The target is the serine-tRNA synthetase type 1 N-terminal domain-containing protein from Candidatus Collierbacteria.

Target sequence: MIDLRQILQDKRNLLDRQLAEAKFTRDHAATPTESHSDKTRQNAEQLMDTLNDAKKKLQSLETGLNKLPPFSNTATANTLITLRTPLGVKNFLLVPDGFGGQTIGDTFLLSVSSTLAQSFLNKKAGYTFSFNGGVYQIIFLNPNK

Starting minibinder: SELAEILEKMSSEVINFLKREIRRLARSGSKEDKELARIIARYVREWNRMFGDPNDDVEILLL

Folding the sequences together gives this model.
Amino acid sequence: MIDLRQILQDKRNLLDRQLAEAKFTRDHAATPTESHSDKTRQNAEQLMDTLNDAKKKLQSLETGLNKLPPFSNTATANTLITLRTPLGVKNFLLVPDGFGGQTIGDTFLLSVSSTLAQSFLNKKAGYTFSFNGGVYQIIFLNPNK
Amino acid sequence: SELAEILEKMSSEVINFLKREIRRLARSGSKEDKELARIIARYVREWNRMFGDPNDDVEILLL
Repeated sequence: MIDLRQILQDKRNLLDRQLAEAKFTRDHAATPTESHSDKTRQNAEQLMDTLNDAKKKLQSLETGLNKLPPFSNTATANTLITLRTPLGVKNFLLVPDGFGGQTIGDTFLLSVSSTLAQSFLNKKAGYTFSFNGGVYQIIFLNPNK
Repeated sequence: SELAEILEKMSSEVINFLKREIRRLARSGSKEDKELARIIARYVREWNRMFGDPNDDVEILLL
């Protein structure tokens, strides 16, 4: 089982650490005798604003986890997928956007809006498709338990 | 097509390394390093679009 709620908590913790780093940079760049420090402080403040916006977006990720569909034997969010690819058999978990792009164990987390996922979204085991000139096939669909 | 094949072979661990390099290069103060960071960021964005998280805001690393 891949725990998407634990991944969300890890993202919160990382953003909190990054905000602390940016705040430290801002607070220690403010010496009045260093004109170069004004650019450093402004960059740190811009980063803090961006990171605070990212923290607000974490709420939408949590809402997405509350709306995950039940397993339906189709390639939908929170479904474990075994694909035959030109590079071999690979294991994926389809995930809401915000959770993709990482590997846990032997499983790659594939965002539903990625172009690879869009090629087979909502299809059933046995579905064959082309992606970037290669041939792919859904071999297995399993619940994330 | 050749870029897509190369990107498909990249692991999430390689992408995470490239993200750390983007941040390091962007913060170095060198104009050349900042330009290299932007180039790497373009490749990471394309990987995200195809395989990763299309909503991953790689531009944040350039600040």

All structures and binding changes here are computed predictions for each variant, not measurements.

## Round 1

Q: Binder S12 (helix 2) contacts target Q102 and T103, F51 (helix 3) rests on target L116 and F131, and loop residue N55 grazes target D97. Are S12→A, F51→A and N55→D worth making?

A: Probably not; binding is predicted to fall sharply, so the starting design remains the reference. The variant cannot be placed reliably. Losing a hydroxyl, losing an aromatic ring or adding negative charge near target D97 could each contribute.

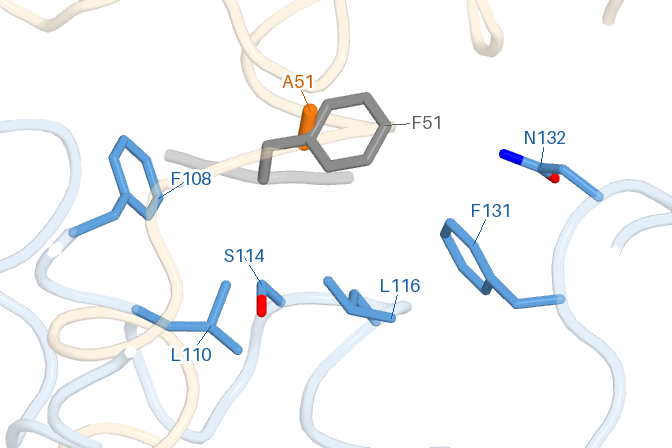
F51→A laid onto the earlier pose, with the old side chain gray, the new one orange and target residues, including L116 and F131, blue. Dashes in these pictures mark polar contacts in a single prediction; a bond that most other predictions lack is treated as absent in the text.

## Round 2

Q: Binder M50 (helix 3) lies against target F131 and shares a backbone hydrogen bond with target L116. Is binding tighter, looser or the same with M50→L?

A: Tighter, by prediction, and this becomes the reference. Leucine keeps that bond, trades packing on target F131 for T115, and adds a backbone bond to T115. Its shorter, branched side chain may seat the helix end better.

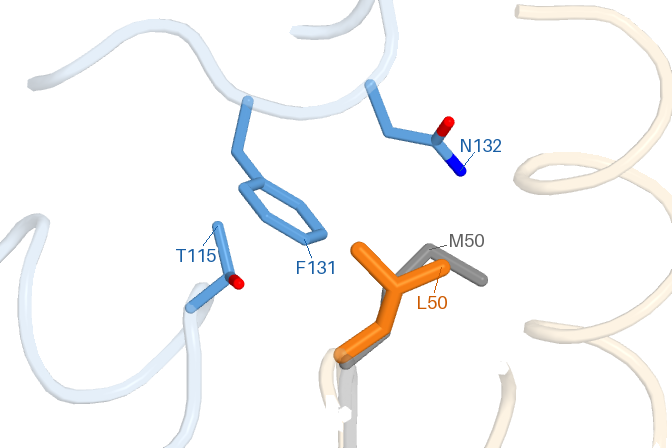
M50→L beside target T115, F131 and N132.

## Round 3

Q: Binder F51 nestles against target L116 and F131. What is the binding consequence of F51→W?

A: Greatly reduced binding is predicted, and no dependable pose emerges. Tryptophan's double ring may be too bulky for this hydrophobic patch.

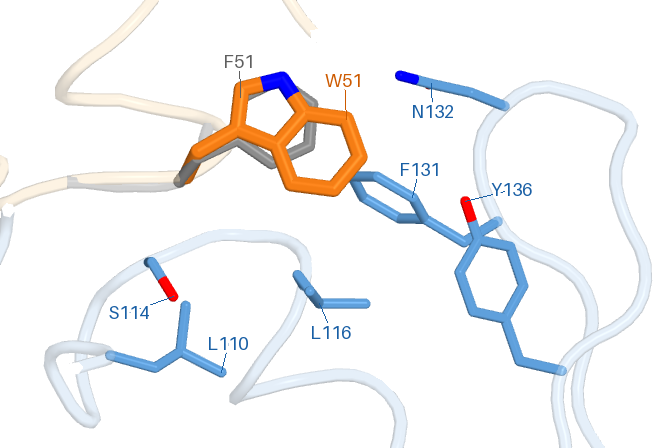
F51→W with target L116, F131 and Y136.

## Round 4

Q: Binder E8 (helix 1) touches target L87 and hydrogen-bonds to N132 and Y136, while binder L50 and F51 meet target T115, L116 and F131. Are E8→S, L50→A and F51→Y worthwhile?

A: Probably not; a large drop in binding is expected. Serine loses glutamate's bonds, alanine loses target T115, and tyrosine leaves target L116 while bonding to N132. The smaller side chains and the added ring hydroxyl are all plausible causes.

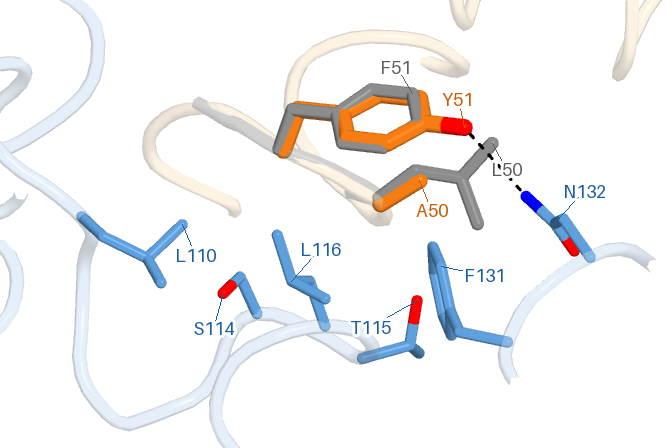
F51→Y and L50→A near target T115, L116, F131 and N132.

## Round 5

Q: Binder E8 bonds to target N132 and Y136. Does E8→S alone make binding tighter, looser or the same?

A: Looser, as modelled. Serine only brushes target L87 and seems too short to reach either bonding partner. The loss is smaller than in round 4, suggesting that L50→A, F51→Y or both added harm there.

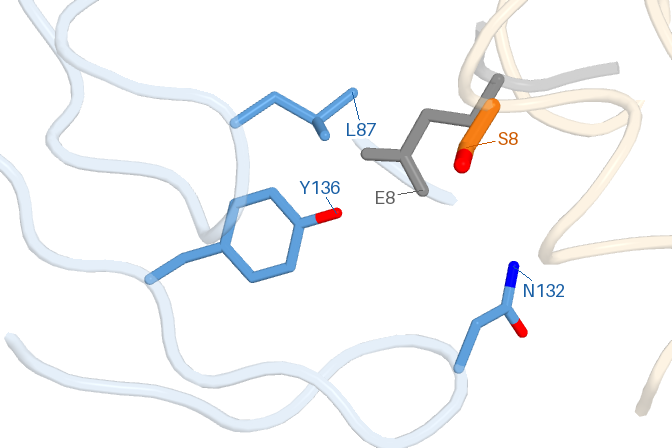
E8→S with target L87, N132 and Y136.

## Round 6

Q: Binder A4 (helix 1) bonds through its backbone to target N132, E8 bonds to target N132 and Y136, and R49 (helix 3) to target T115. How do A4→K, E8→M and R49→Y affect binding?

A: Predicted binding is much reduced, and the binder's position is uncertain. Methionine probably cannot replace glutamate's hydrogen bonds, though the other mutations may share the blame.

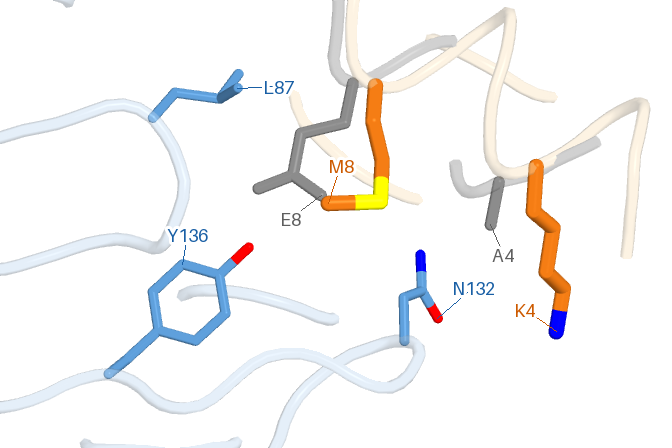
E8→M and A4→K near target L87, N132 and Y136.

## Round 7

Q: Binder loop residue D53 hydrogen-bonds to target S111 and the backbone of G98 and F99, despite the like charge of target D97 nearby. Is D53→E worth it?

A: Probably not; computed binding falls steeply. Glutamate bonds to the target backbone at G98 and G100 and presses against D97, but loses the F99 and S111 bonds. The binder's bonds to target N132 also vanish. One extra methylene apparently spoils a close fit.

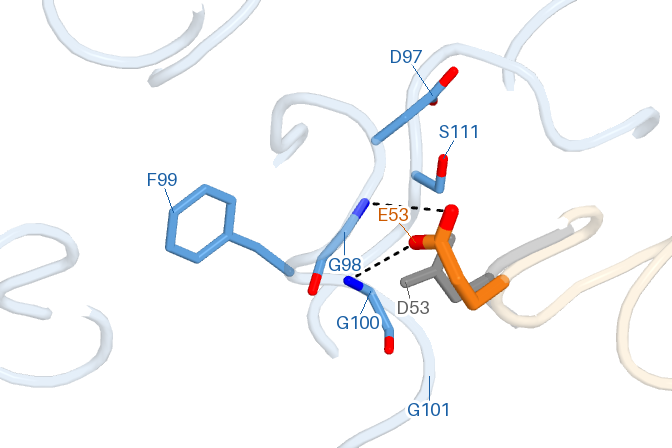
D53→E beside target D97 to G101 and S111.

## Round 8

Q: In helix 1, binder A4 bonds to target N132 and E5 skims it, while the binder's terminal L63 leans on target T50. What is the verdict on A4→Y, E5→N and L63→Q: tighter, looser or the same?

A: Much looser, in the prediction. Tyrosine lies against target N132, which loses its bonds to binder positions 4 and 8, and neither new amide finds a steady partner. Crowding in helix 1 or lost hydrophobic contact at the tail could be responsible.

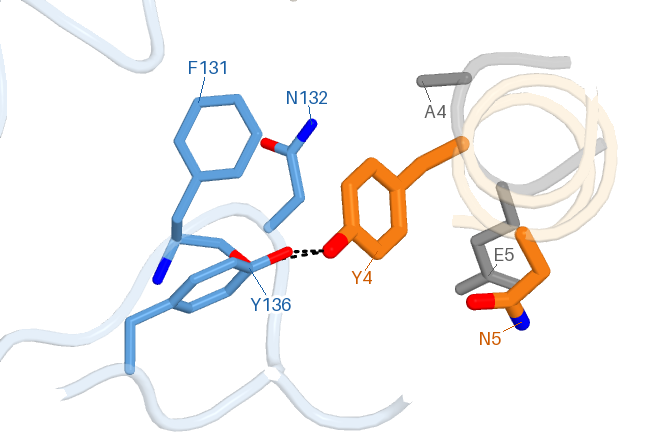
A4→Y and E5→N with target F131, N132 and Y136.

## Round 9

Q: Binder E5 and N55 lightly touch target N132 and D97 respectively, and E8 bonds to target N132 and Y136. What do E5→L, E8→K and N55→K do to binding?

A: Strongly reduced binding is expected, with no trustworthy arrangement of the complex. Reversing the charge at binder position 8 removes a hydrogen-bond acceptor, a likely cause but not an isolated one.

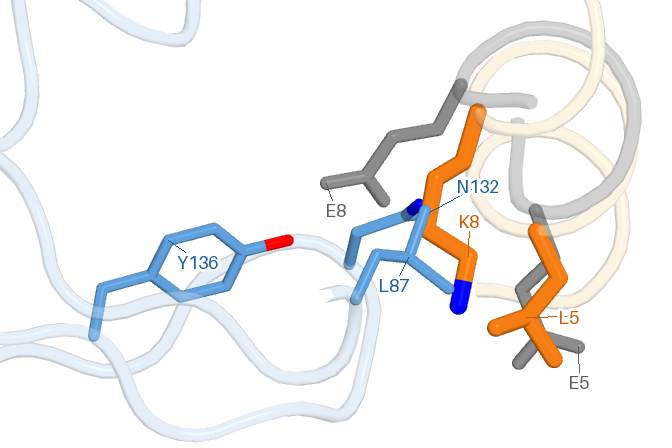
E8→K and E5→L laid onto the earlier pose, near target L87, N132 and Y136.

## Round 10

Q: Binder loop residue P54 sits against target S113 and S114. Is P54→A worth making?

A: Probably not; binding is predicted to weaken greatly. The new contacts cannot be read with confidence. Proline restricts the backbone, so it may hold the loop and neighbouring binder D53 in shape as well as supplying contact.

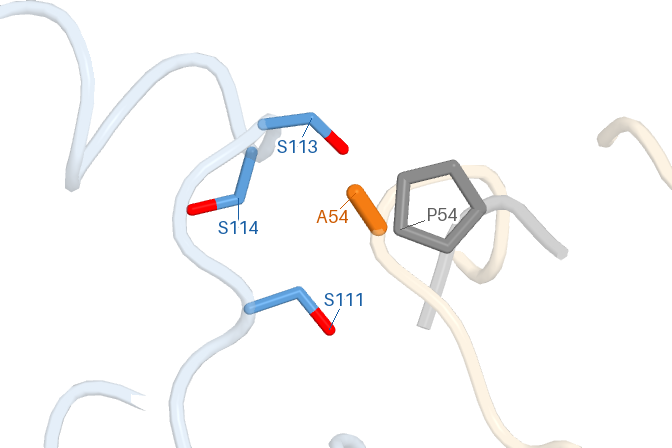
P54→A with target S111, S113 and S114.

## Round 11

Q: Binder F51 covers target L116 and F131. Is binding tighter, looser or the same with F51→K?

A: Far looser, as computed. The binder adopts a different pose, where lysine has no lasting target contact. A flexible, charged chain probably suits the hydrophobic patch poorly.

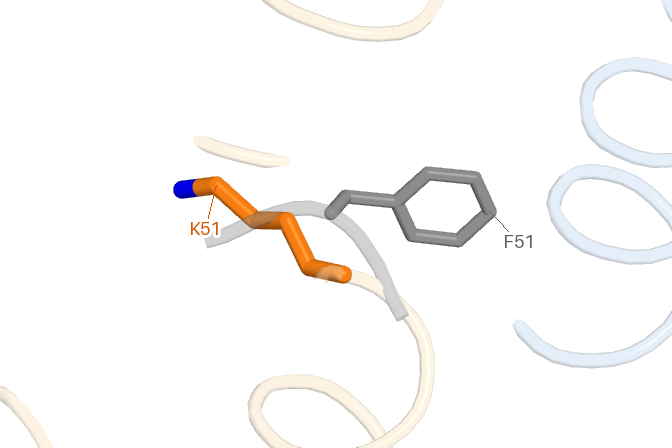
F51→K, with the old binder laid onto the new pose and no target residue near enough to draw.

## Round 12

Q: Binder L36 (helix 3) and D57 (loop) have no steady target contact, and N55 grazes target D97. What is the binding consequence of L36→R, N55→S and D57→N?

A: Enhanced binding is predicted, and all three enter the reference. Serine bonds to the backbone of target G98, asparagine brushes target T50, and arginine makes no steady contact. Binder D53 gains a bond to target G100. A better seated, less negative loop may explain the gain, but no mutation earns individual credit.

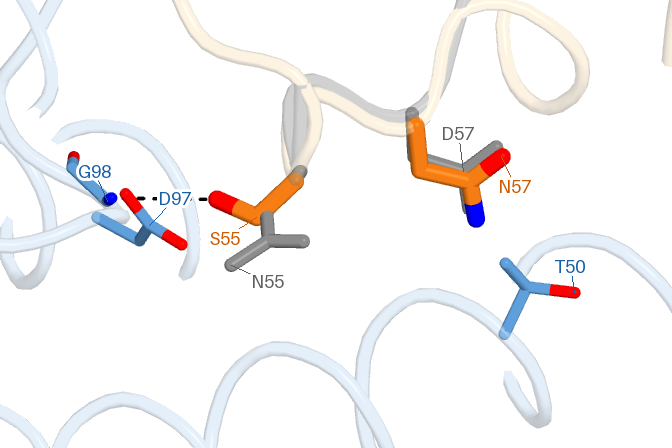
N55→S and D57→N with target T50, D97 and G98.

## Round 13

Q: Binder E8 bonds to target N132 and Y136, D53 to target G98, F99, G100 and S111, and S55 to target G98. Are E8→L, D53→Y and S55→D worthwhile?

A: Probably not; modelled binding drops heavily, and no convincing pose is found. Together these mutations likely disrupt both hydrogen-bond networks.

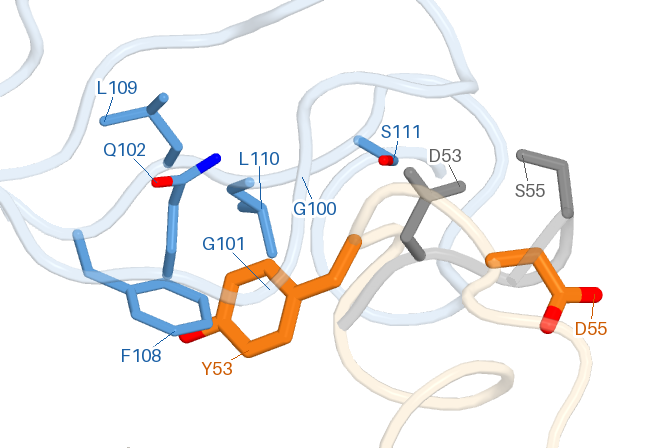
D53→Y and S55→D laid onto the earlier pose, near target G100, F108 and S111.

## Round 14

Q: Binder E5 skims target N132, S12 touches target Q102 and F108 and bonds to T103, and binder I39 (helix 3) has no steady target contact. Do E5→K, S12→D and I39→T make binding tighter, looser or the same?

A: Tighter, by prediction, and all three join the reference. Aspartate keeps serine's contacts, adds packing against target T103 and bonds to its backbone. Lysine and threonine gain no contacts, and binder F51 slips off target L116. The contacts point to aspartate, although it is not tested alone against serine.

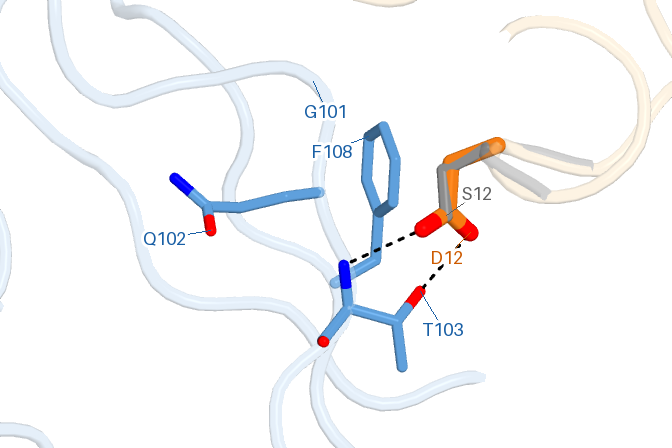
S12→D beside target Q102, T103 and F108.

## Round 15

Q: Binder D12 rests on target Q102, T103 and F108, bonding to both the side chain and backbone of T103. How does D12→N affect binding?

A: Reduced binding is predicted. Asparagine keeps those bonds and adds one to target G101, but packing against T103 is lost, as is that of binder E8 against target L87. Since the shapes are similar, the charged carboxylate may simply be the stronger acceptor here.

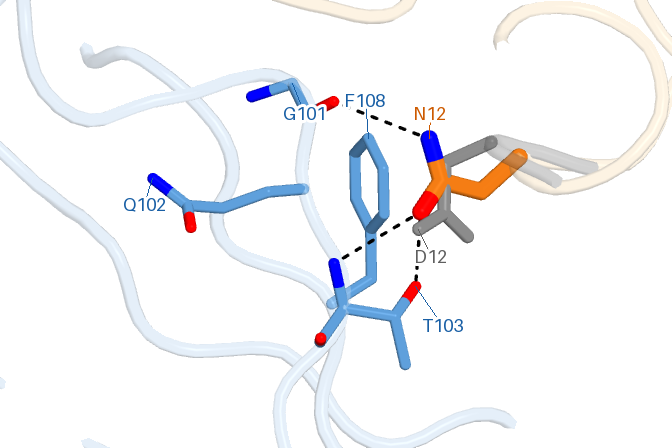
D12→N beside target G101, Q102, T103 and F108.

## Round 16

Q: Binder G52, ending helix 3, shares a backbone bond with target S111, D53 grips the target's G98 loop, and I60 (helix 4) meets target L47, T50 and L51. Are G52→L, D53→T and I60→Q worth it?

A: Probably not; far weaker binding is expected, with the pose unresolved. Leucine may crowd a tight turn, threonine lacks the carboxylate, and glutamine may be too polar for the target's leucines.

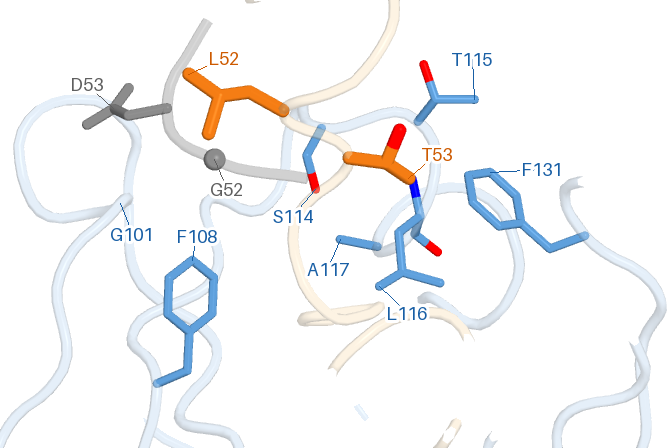
D53→T and G52→L laid onto the earlier pose, near target F108, T115 and L116.

## Round 17

Q: Binder A4 bonds to target N132, L50 contacts target T115 and L116, and D53 holds the target's G98 loop and S111. What do A4→P, L50→F and D53→N do to binding?

A: Predicted binding is greatly reduced, and the binder has no reliable placement. Proline could distort helix 1, phenylalanine could crowd the interface, and asparagine could weaken the loop's bonds; their effects cannot be separated.

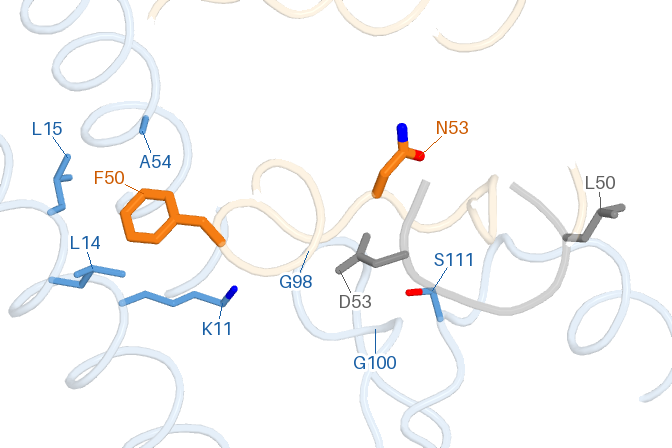
D53→N and L50→F with target residues including G98, G100 and S111.

## What the target wants

The best design comes from round 14 and is predicted to bind far better than the start. It carries E5→K, S12→D, L36→R, I39→T, M50→L, N55→S and D57→N.

Final sequence: SELAKILEKMSDEVINFLKREIRRLARSGSKEDKERARTIARYVREWNRLFGDPSDNVEILLL

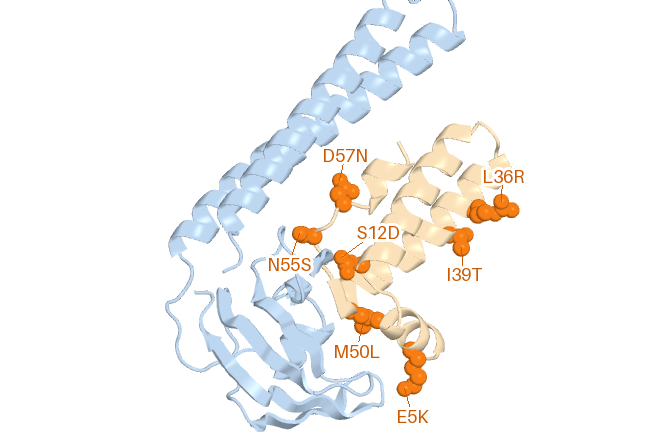
The final complex, with the target pale blue, the binder pale orange and side chains that differ from the start as orange spheres.

The predictions favor carboxylates of particular lengths: binder E8 for target N132 and Y136, D12 for target T103, and D53 for target S111 and the G98 to G100 backbone. They also favor leucine at binder position 50 beside target T115, phenylalanine at 51 against target F131, and proline at 54 against target S113 and S114.

Less certain, because none is changed alone, are binder A4, R49, G52 and S55, which supply hydrogen bonds, and W47, I60 and L63, which supply hydrophobic packing.

In the binder, the predictions argue against shortening E8, neutralizing D12, lengthening D53, removing the P54 ring, or placing a bulkier or charged side chain at position 51.